# Editing a minibinder against a pseudouridine synthase

The target is a pseudouridine synthase from Alphaproteobacteria, possibly a single domain of it.

Target sequence: MAINGQVLVSPAVRITATDAVTVEGEIIAAHAPTRLWRYHKPRGLVVTHRDPEGRRTVFDALPESLPRVVSVGRLDLNSEGLLLLTNDGTLARRLELPANGWVRRYRVRVHGVVDPARLVPLAHGTTIDGIVYGPIRATLDRVQGANAWLTVSLQEGRNREIRHVMEQCGWSVNRLIRVSYGPFQLGHLIERTVEEVPGKVLREQLGLRAHPRKLAQEESA

Starting design, a 94-residue minibinder: QDEREEEEEYLRNMFKNVQEDVEEVKKNKNIPIEDLKDDLKDAQELLKDISGFYKRKLKSDPGNEELLAELKRMMDALEKAIAIFKKKLEEQRQ

Here is the predicted structure of the unmutated complex.
Amino acid sequence: MAINGQVLVSPAVRITATDAVTVEGEIIAAHAPTRLWRYHKPRGLVVTHRDPEGRRTVFDALPESLPRVVSVGRLDLNSEGLLLLTNDGTLARRLELPANGWVRRYRVRVHGVVDPARLVPLAHGTTIDGIVYGPIRATLDRVQGANAWLTVSLQEGRNREIRHVMEQCGWSVNRLIRVSYGPFQLGHLIERTVEEVPGKVLREQLGLRAHPRKLAQEESA
Amino acid sequence: QDEREEEEEYLRNMFKNVQEDVEEVKKNKNIPIEDLKDDLKDAQELLKDISGFYKRKLKSDPGNEELLAELKRMMDALEKAIAIFKKKLEEQRQ
């Protein structure tokens, strides 16, 4: 076996998605086309491949028909909603970059008496326990007894940011549902289900190329 | 490291909130159907969270009898809360 035209003398050589793999002088495609899925994450699943506590993970709950995937960022154990999954770790890292300036939007159910005037200053950012949080746009959608629904938008993903900011206001977070991540929307996706973003739509949204190389595997189509 | 203690505190706080919602529903006969549906959903989701946590602790920390008993009491109370919310929803549909 040879990688990139050189015969391997060590089994420890790691094959990357972009490497060309050859067997007896013929090139065999190792790279699968980049694919992206929207997943409606329920509460109670951790976003990690290994959990020291043995908690059930998002990856344990996925249909067996999906290839091996990684997540774009994370959602908390008790958060719900849109989680992006991809077979392309490079894409996942790119979509996580803070420099993208992508807005995350949430539906947030809080417990407490929400004074809308307390939401206005959040647009200027806040500092909690020495941590500087960026601007948060929050609107009160509905009051329901001791509960309320808010729509919250922010451009960063600091650990538990929305929960910390709401707690500083005196409100506990009952539900935290991510409804969009940049151009991608949760939409009508039913809880616990996954839908692939069509390749054409993915390319249009991100300016990504289709499968970057045309190798022997494509000839069988 | 402290995600486990945060999970317990989270579950206890949510349980307190659901119990407050139950008391509000008992006192206020004019609660809109949509609000009752949200209260029901909160309780149902919390029951799932606590049930999952209970199963993990029963397996990983079976000697923690105080925690296991507390979680079981919380699950029992949530089933009662769910029944109350469902009954109120049916009454509002008449």
């Amino acid at each position: 076996m040879a990688i990139n035209g050189q015969v391997l003398v060590s089994p420890a050589v790691r094959i990357t998605a972009t490497d060309a793999v050859t067997v007896e002088g013929e090139i065999i495609a190792a790279h699968a086309p980049t694919r992206l899925w929207r997943y409606h994450k329920p509460r109670g699943l951790v976003v990690t491949h290994r959990d020291p506590e043995g908690r059930r993970t998002v990856f344990d709950a996925l249909p067996e028909s999906l290839p091996r995937v990684v997540s774009v960022g994370r959602l908390d154990l008790n958060s719900e909603g849109l989680l992006l999954l991809t077979n392309d770790g490079t894409l996942a890292r790119r979509l996580e970059l803070p420099a993208n300036g992508w807005v995350r939007r949430y539906r947030v159910r809080v417990h407490g008496v929400v004074d809308p005037a307390r939401l206005v200053p959040l647009a200027h950012g806040t500092t909690i326990d020495g941590i500087v949080y960026g601007p948060i746009r929050a609107t009160l959608d509905r009051v329901q007894g001791a509960n309320a629904w808010l729509t919250v938008s922010l451009q960063e993903g600091r650990n538990r940011e929305i929960r910390h900011v709401m707690e500083q206001c005196g409100w506990s977070v009952n539900r935290l549902i991510r409804v969009s991540y940049g151009p991608f929307q949760l939409g009508h996706l039913i809880e616990r289900t996954v839908e692939e973003v069509p390749g054409k739509v993915l390319r249009e949204q991100l300016g990504l190329r289709a499968h970057p190389r045309k190798l022997a595997q494509e000839e069988s189509a | 490291q402290d995600e486990r203690e945060e999970e317990e505190e989270y579950l206890r706080n949510m349980f307190k909130n659901v119990q407050e919602d139950v008391e509000e529903v008992k006192k206020n006969k004019n609660i809109p159907i949509e609000d009752l549906k949200d209260d029901l959903k909160d309780a149902q989701e919390l029951l799932k969270d606590i049930s999952g946590f209970y199963k993990r602790k029963l397996k990983s920390d079976p000697g923690n009898e105080e925690l296991l008993a507390e979680l079981k009491r919380m699950m029992d109370a949530l089933e009662k809360a769910i029944a109350i919310f469902k009954k109120k929803l049916e009454e509002q549909r008449q």

All structures and binding outcomes here are computed, and none has been measured.

The binder lays two helices against the target. On the first, Glu3 and Glu7 pair with target Arg55, Met14 rests on target Val173 and Asn174, and Asn17 hydrogen-bonds to target Ser172 and Asn174. On the second, Asp38, Asp39 and Asp42 gather around target Arg109, while Asp35 and Asp49 pair with target Arg142 and Arg43, respectively. Each candidate is made from the template, the best design so far.

## 1. Arg4Ser

Binder Arg4, on the first helix, forms a salt bridge with target Glu53. Predicted affinity shows no real departure from the template, which stays. Serine makes no lasting contact, suggesting that the bridge is dispensable.

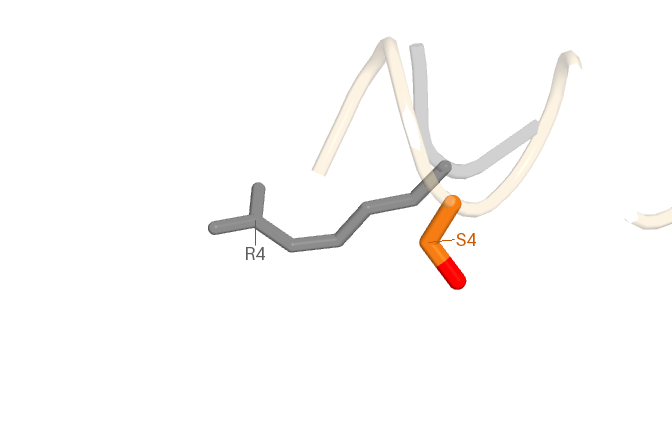
Arg4Ser, with the old binder overlaid on the new pose: old side chain gray, new one orange, and no target residue (otherwise blue) close enough to draw. Dashes in these pictures mark polar contacts in a single prediction; the text counts only contacts that most of the models share.

## 2. Tyr10Asp

Binder Tyr10, on the first helix, hydrogen-bonds to target Arg43 and leans on Asn78. The variant shows improved predicted binding and becomes the template. Asp10 forms a salt bridge with target Arg160, which probably outweighs both its nearness to acidic target Glu167 and binder Met14's lost contact with target Val173.

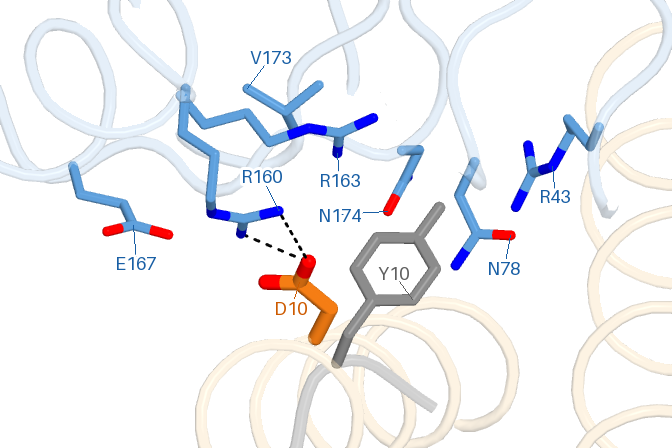
Tyr10Asp, with target residues including Arg43, Asn78, Arg160 and Glu167.

## 3. Glu8Leu and Ser60His

Neither binder Glu8 (first helix) nor Ser60 (second) consistently touches the target. Under these edits, computed affinity hardly moves, and the template stays. Leu8 remains off the interface and His60 only grazes target Glu53, apparently too little to matter.

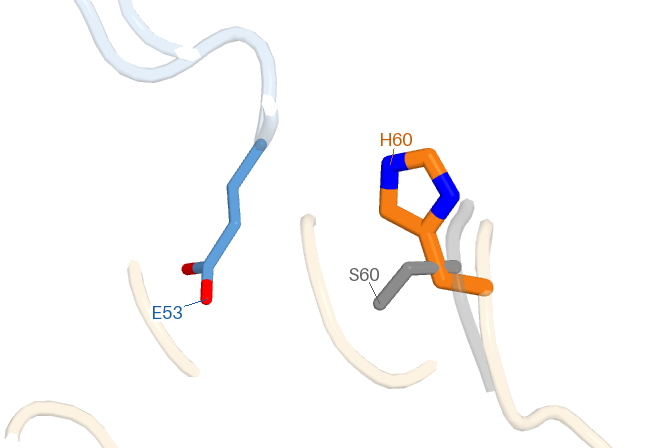
Ser60His, with target Glu53.

## 4. Glu7Ser and Glu34Gly

Binder Glu7 rests on target Leu77, near the like charge of Glu53, while binder Glu34 skims target Arg142 and Gln144. Modelling places the candidate about level with the template, which stays. Ser7 loses contact, Gly34 still skims, and the pose shifts, breaking salt bridges to target Arg55 and Arg109. Reduced repulsion may offset these losses.

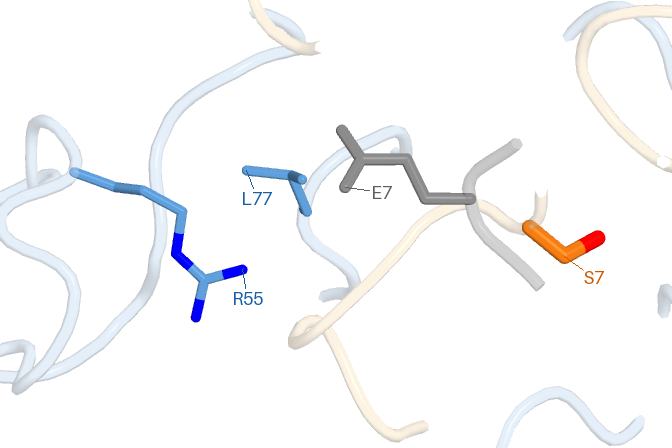
Glu7Ser, with target Arg55 and Leu77.

## 5. Asn17Phe and Ser60Phe

Binder Asn17 lies against target His111 and hydrogen-bonds to the strand residues Ser172 and Asn174; binder Ser60 is free of the target. Predicted affinity declines steeply, so the template stays. Phe17 spreads over more surface without those hydrogen bonds, Phe60 meets target Glu53, and binder Asp38 loses interactions with target Arg109 and Trp149. Added bulk seems a poor substitute for polar pairing, though neither edit is isolated.

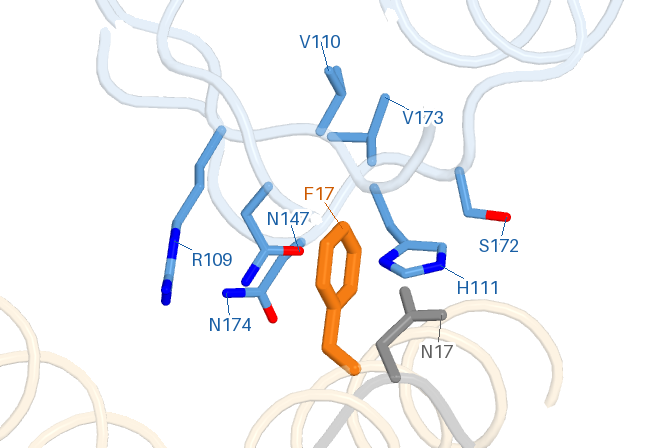
Asn17Phe, with target residues including His111, Ser172 and Asn174.

## 6. Arg4His and Asn17His

Binder Arg4 leans on target Glu53, and binder Asn17 links target Ser172 and Asn174. The variant shows reduced predicted binding and is dropped. His4 only brushes Glu53, while His17 bonds to Asn174 but no longer to Ser172. The ring may be unable to reproduce the amide's geometry.

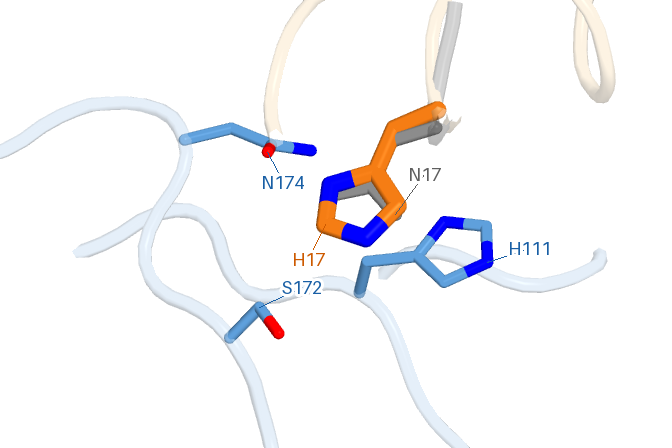
Asn17His, with target His111, Ser172 and Asn174.

## 7. Glu6Asp and Leu11Phe

On the binder's first helix, Glu6 forms a salt bridge with target Arg160, and Leu11 grazes target Asn78. Under these edits, modelled affinity moves downward, and neither is kept. Both new residues retain the old contacts, which leaves the decline unexplained.

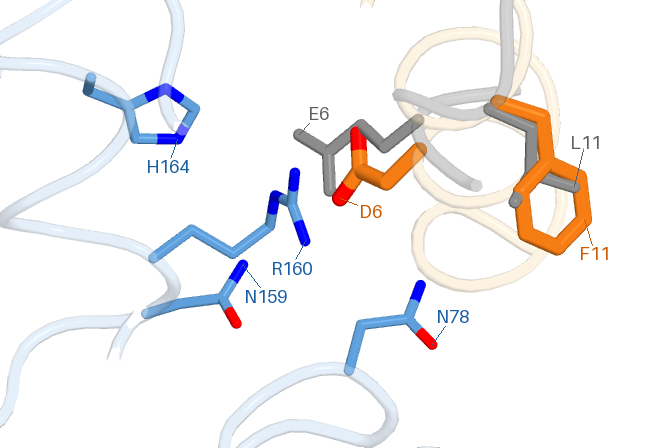
Glu6Asp and Leu11Phe, with target Asn78, Asn159, Arg160 and His164.

## 8. Glu7Arg and Leu46Phe

Binder Glu7 sits on target Leu77, and second-helix Leu46 brushes target Arg43. The prediction places this pair far below the template, which stays. Neither new side chain holds a contact, and binder Asp38 loses its bridge to target Arg109. Since serine is tolerated at position 7, the cost may come from positive charge near an arginine-rich surface, or from Phe46.

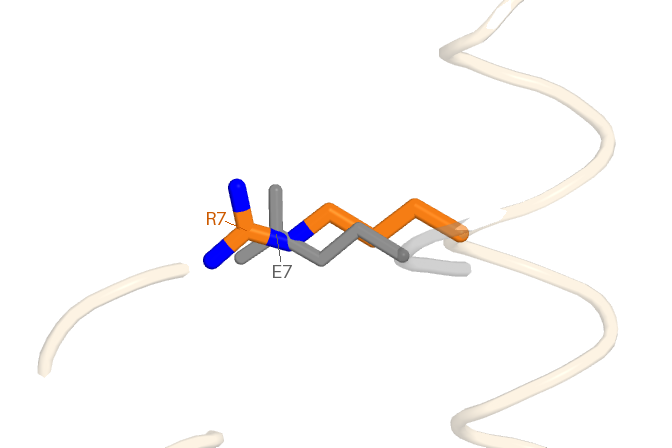
Glu7Arg, with the old binder overlaid on the new pose and no target residue near enough to draw.

## 9. Glu45Gln and Leu46Arg

Binder Glu45 lies against target Arg43, near acidic Glu191, and binder Leu46 lightly touches the same arginine. Expected affinity declines, so the template stays. Gln45 removes one like-charge pairing, but Arg46 creates another with Arg43, and binder Asn17 loses its bond to target Asn174. These costs plausibly exceed the relief.

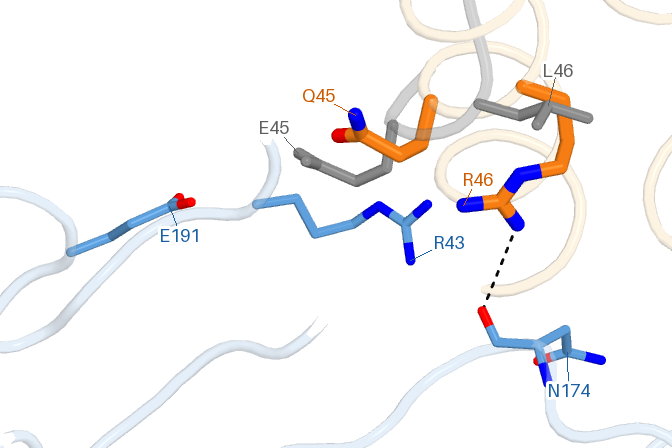
Glu45Gln and Leu46Arg, with target Arg43, Asn174 and Glu191.

## 10. Glu6Trp and Asp42Lys

Binder Glu6 and Asp42 form salt bridges with target Arg160 and Arg109, respectively. The variant shows greatly reduced predicted binding and is dropped. It cannot be placed reliably, so its contacts are unknown. Removing an acidic anchor from each helix, and putting lysine where Arg109 met an acid, is a likely cause.

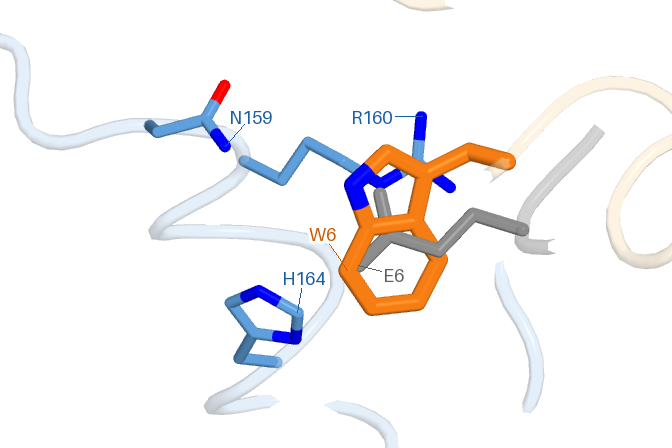
Glu6Trp, with target Asn159, Arg160 and His164.

## 11. Met14Arg and Asn17Gln

Binder Met14 and Asn17 both rest on target Asn174, with Asn17 hydrogen-bonding to it and to Ser172. Under these edits, computed affinity falls sharply, and the template stays. No dependable pose emerges. A charge at position 14 or a longer amide at 17 could disrupt the fit to this strand.

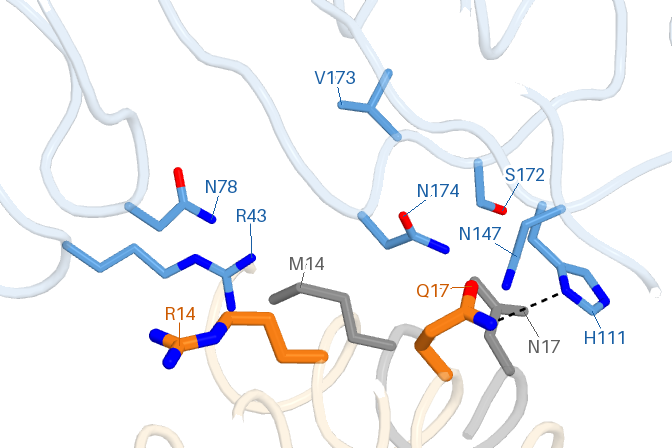
Met14Arg and Asn17Gln, with target residues including Arg43, His111, Ser172 and Asn174.

## 12. Asn13Thr and Arg56His

Binder Asn13 has no persistent partner, while second-helix Arg56 lies against target Arg55. Modelling places the candidate above the template, and both edits carry forward. Thr13 grazes target Ser172, and His56 contacts target Glu53 and Arg55. Binder Glu6 gains a hydrogen bond to target His164, though binder Glu3 loses its Arg55 bridge. Ending an arginine–arginine contact may help, but either edit could be responsible.

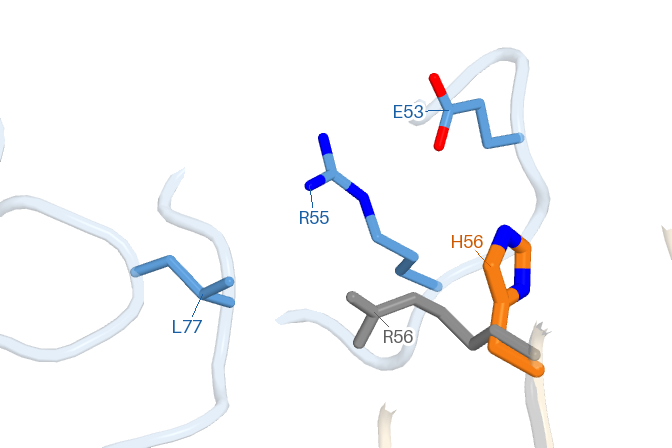
Arg56His, with target Glu53, Arg55 and Leu77.

## 13. Asp35Asn

Binder Asp35 pairs with target Arg142 and hydrogen-bonds to Gln144. Predicted affinity is essentially that of the template, which stays. Asn35 still touches Gln144 but loses both polar links, so they probably contribute little.

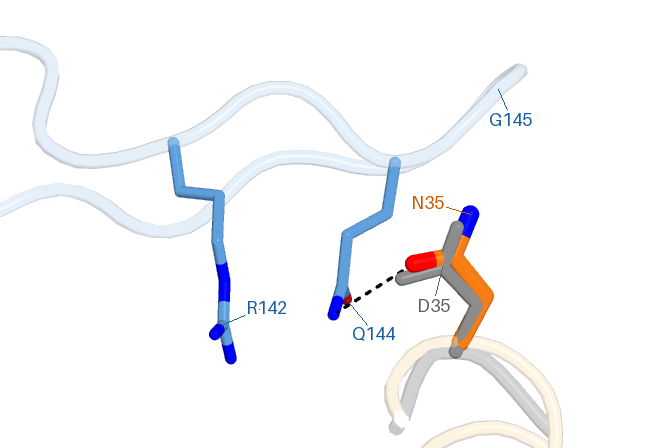
Asp35Asn, with target Arg142, Gln144 and Gly145.

## 14. Met14Ile and Ser60Phe

Binder Met14 rests on target Asn174, and binder Ser60 has no regular partner. The variant shows improved predicted binding and becomes the template. Ile14 keeps the contact, while Phe60 skims target Glu53 and Gly54. Binder Asp42 gains a hydrogen bond to target Asn174 and contact with Arg175, and binder His56 bonds to Glu53's backbone, although binder Asp38 loses its Arg109 bridge. The pair may seat the helices better. Phe60's presence here also points to Phe17 as the likelier problem in candidate 5.

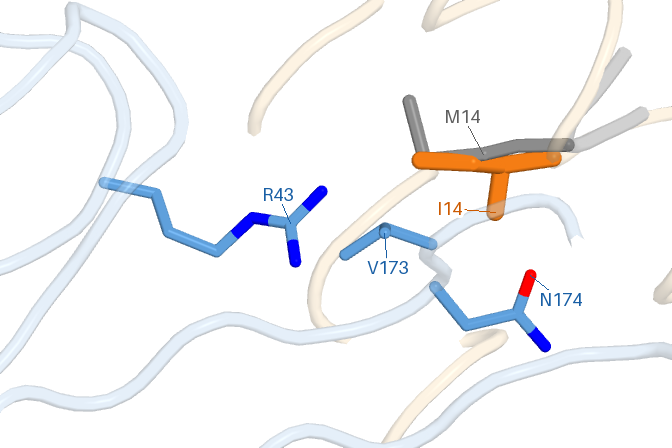
Met14Ile, with target Arg43, Val173 and Asn174.

## 15. Asp38Met and Gly52Glu

Binder Asp38 hydrogen-bonds to target Gln144, Trp149 and, through a backbone contact, Arg109; binder Gly52 is clear of the target. Under these edits, modelled affinity drops steeply, and neither is kept. Met38 merely leans on Arg109, and Glu52 finds no partner. Losing the aspartate's hydrogen bonds is a plausible cause.

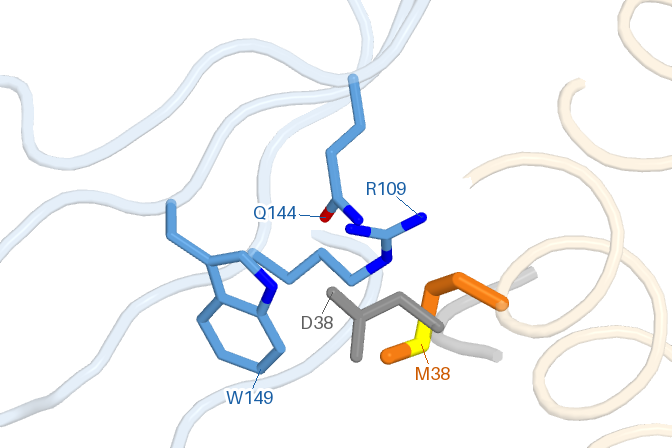
Asp38Met, with target Arg109, Gln144 and Trp149.

## 16. Arg4Ala and Asp35Glu

Binder Arg4 and Asp35 form salt bridges with target Glu53 and Arg142, respectively. The prediction puts this candidate roughly level with the template, which stays. Ala4 only brushes Glu53 and Glu35 rests on target Gln144, again suggesting that both bridges are optional.

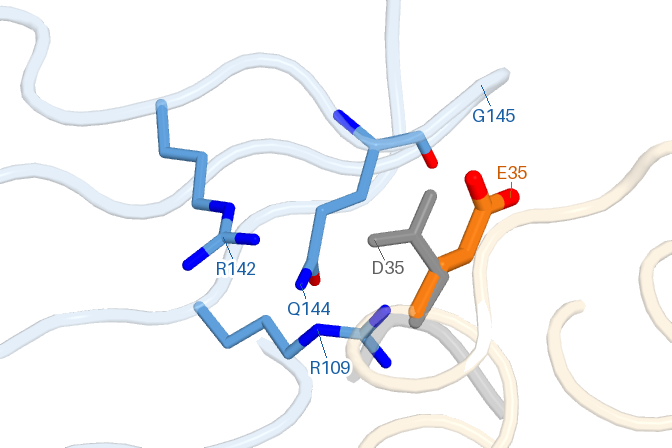
Asp35Glu, with target Arg109, Arg142, Gln144 and Gly145.

## 17. Glu45Tyr

Binder Glu45 touches target Arg43, close to the target acids Glu80 and Glu191. Expected affinity shows no clear departure, so the template stays. Tyr45 contacts target Arg43 and Arg175, but binder Lys41 and Asp42 lose touch with Arg175, so gains and losses may cancel.

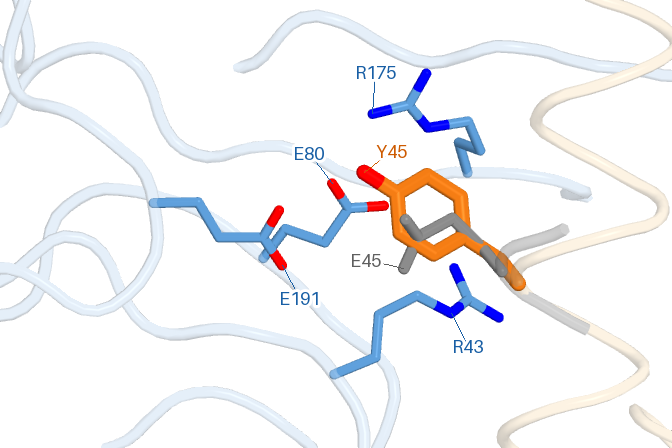
Glu45Tyr, with target Arg43, Glu80, Arg175 and Glu191.

## What this target wants

The best design carries Tyr10Asp, Asn13Thr, Met14Ile, Arg56His and Ser60Phe. It is predicted to bind far better than the start, with a confidently modelled interface.

Final sequence: QDEREEEEEDLRTIFKNVQEDVEEVKKNKNIPIEDLKDDLKDAQELLKDISGFYKHKLKFDPGNEELLAELKRMMDALEKAIAIFKKKLEEQRQ

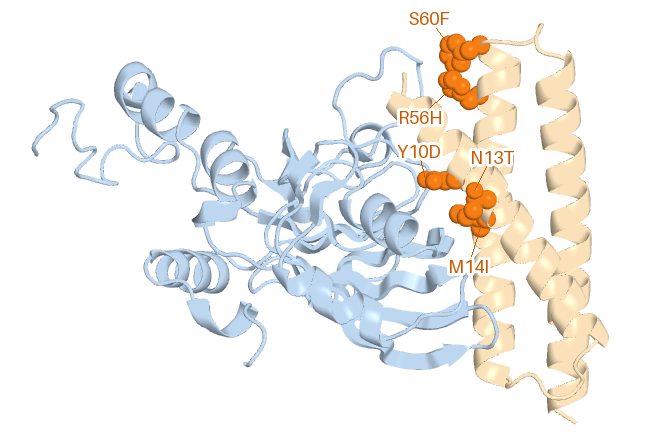
The final complex, with the target pale blue, the binder pale orange and side chains that differ from the start as orange spheres.

The predictions favor acids facing the target's arginines: binder Glu6 at Arg160, Asp10 at Arg160 and Arg163, and Asp38 and Asp42 at Arg109. Between these patches, they favor binder Asn17's small amide and a hydrophobic residue at position 14, both against target Asn174. Only Asp10 is shown to help alone; Thr13 with His56, and Ile14 with Phe60, are favored as pairs.

Binder positions 4, 35 and 45 tolerate change, so a modelled salt bridge is not always needed. The edits to avoid, all inferred from paired changes, are larger side chains at 17, loss of hydrogen bonding at 38, and positive charge at 7, 14, 42 or 46.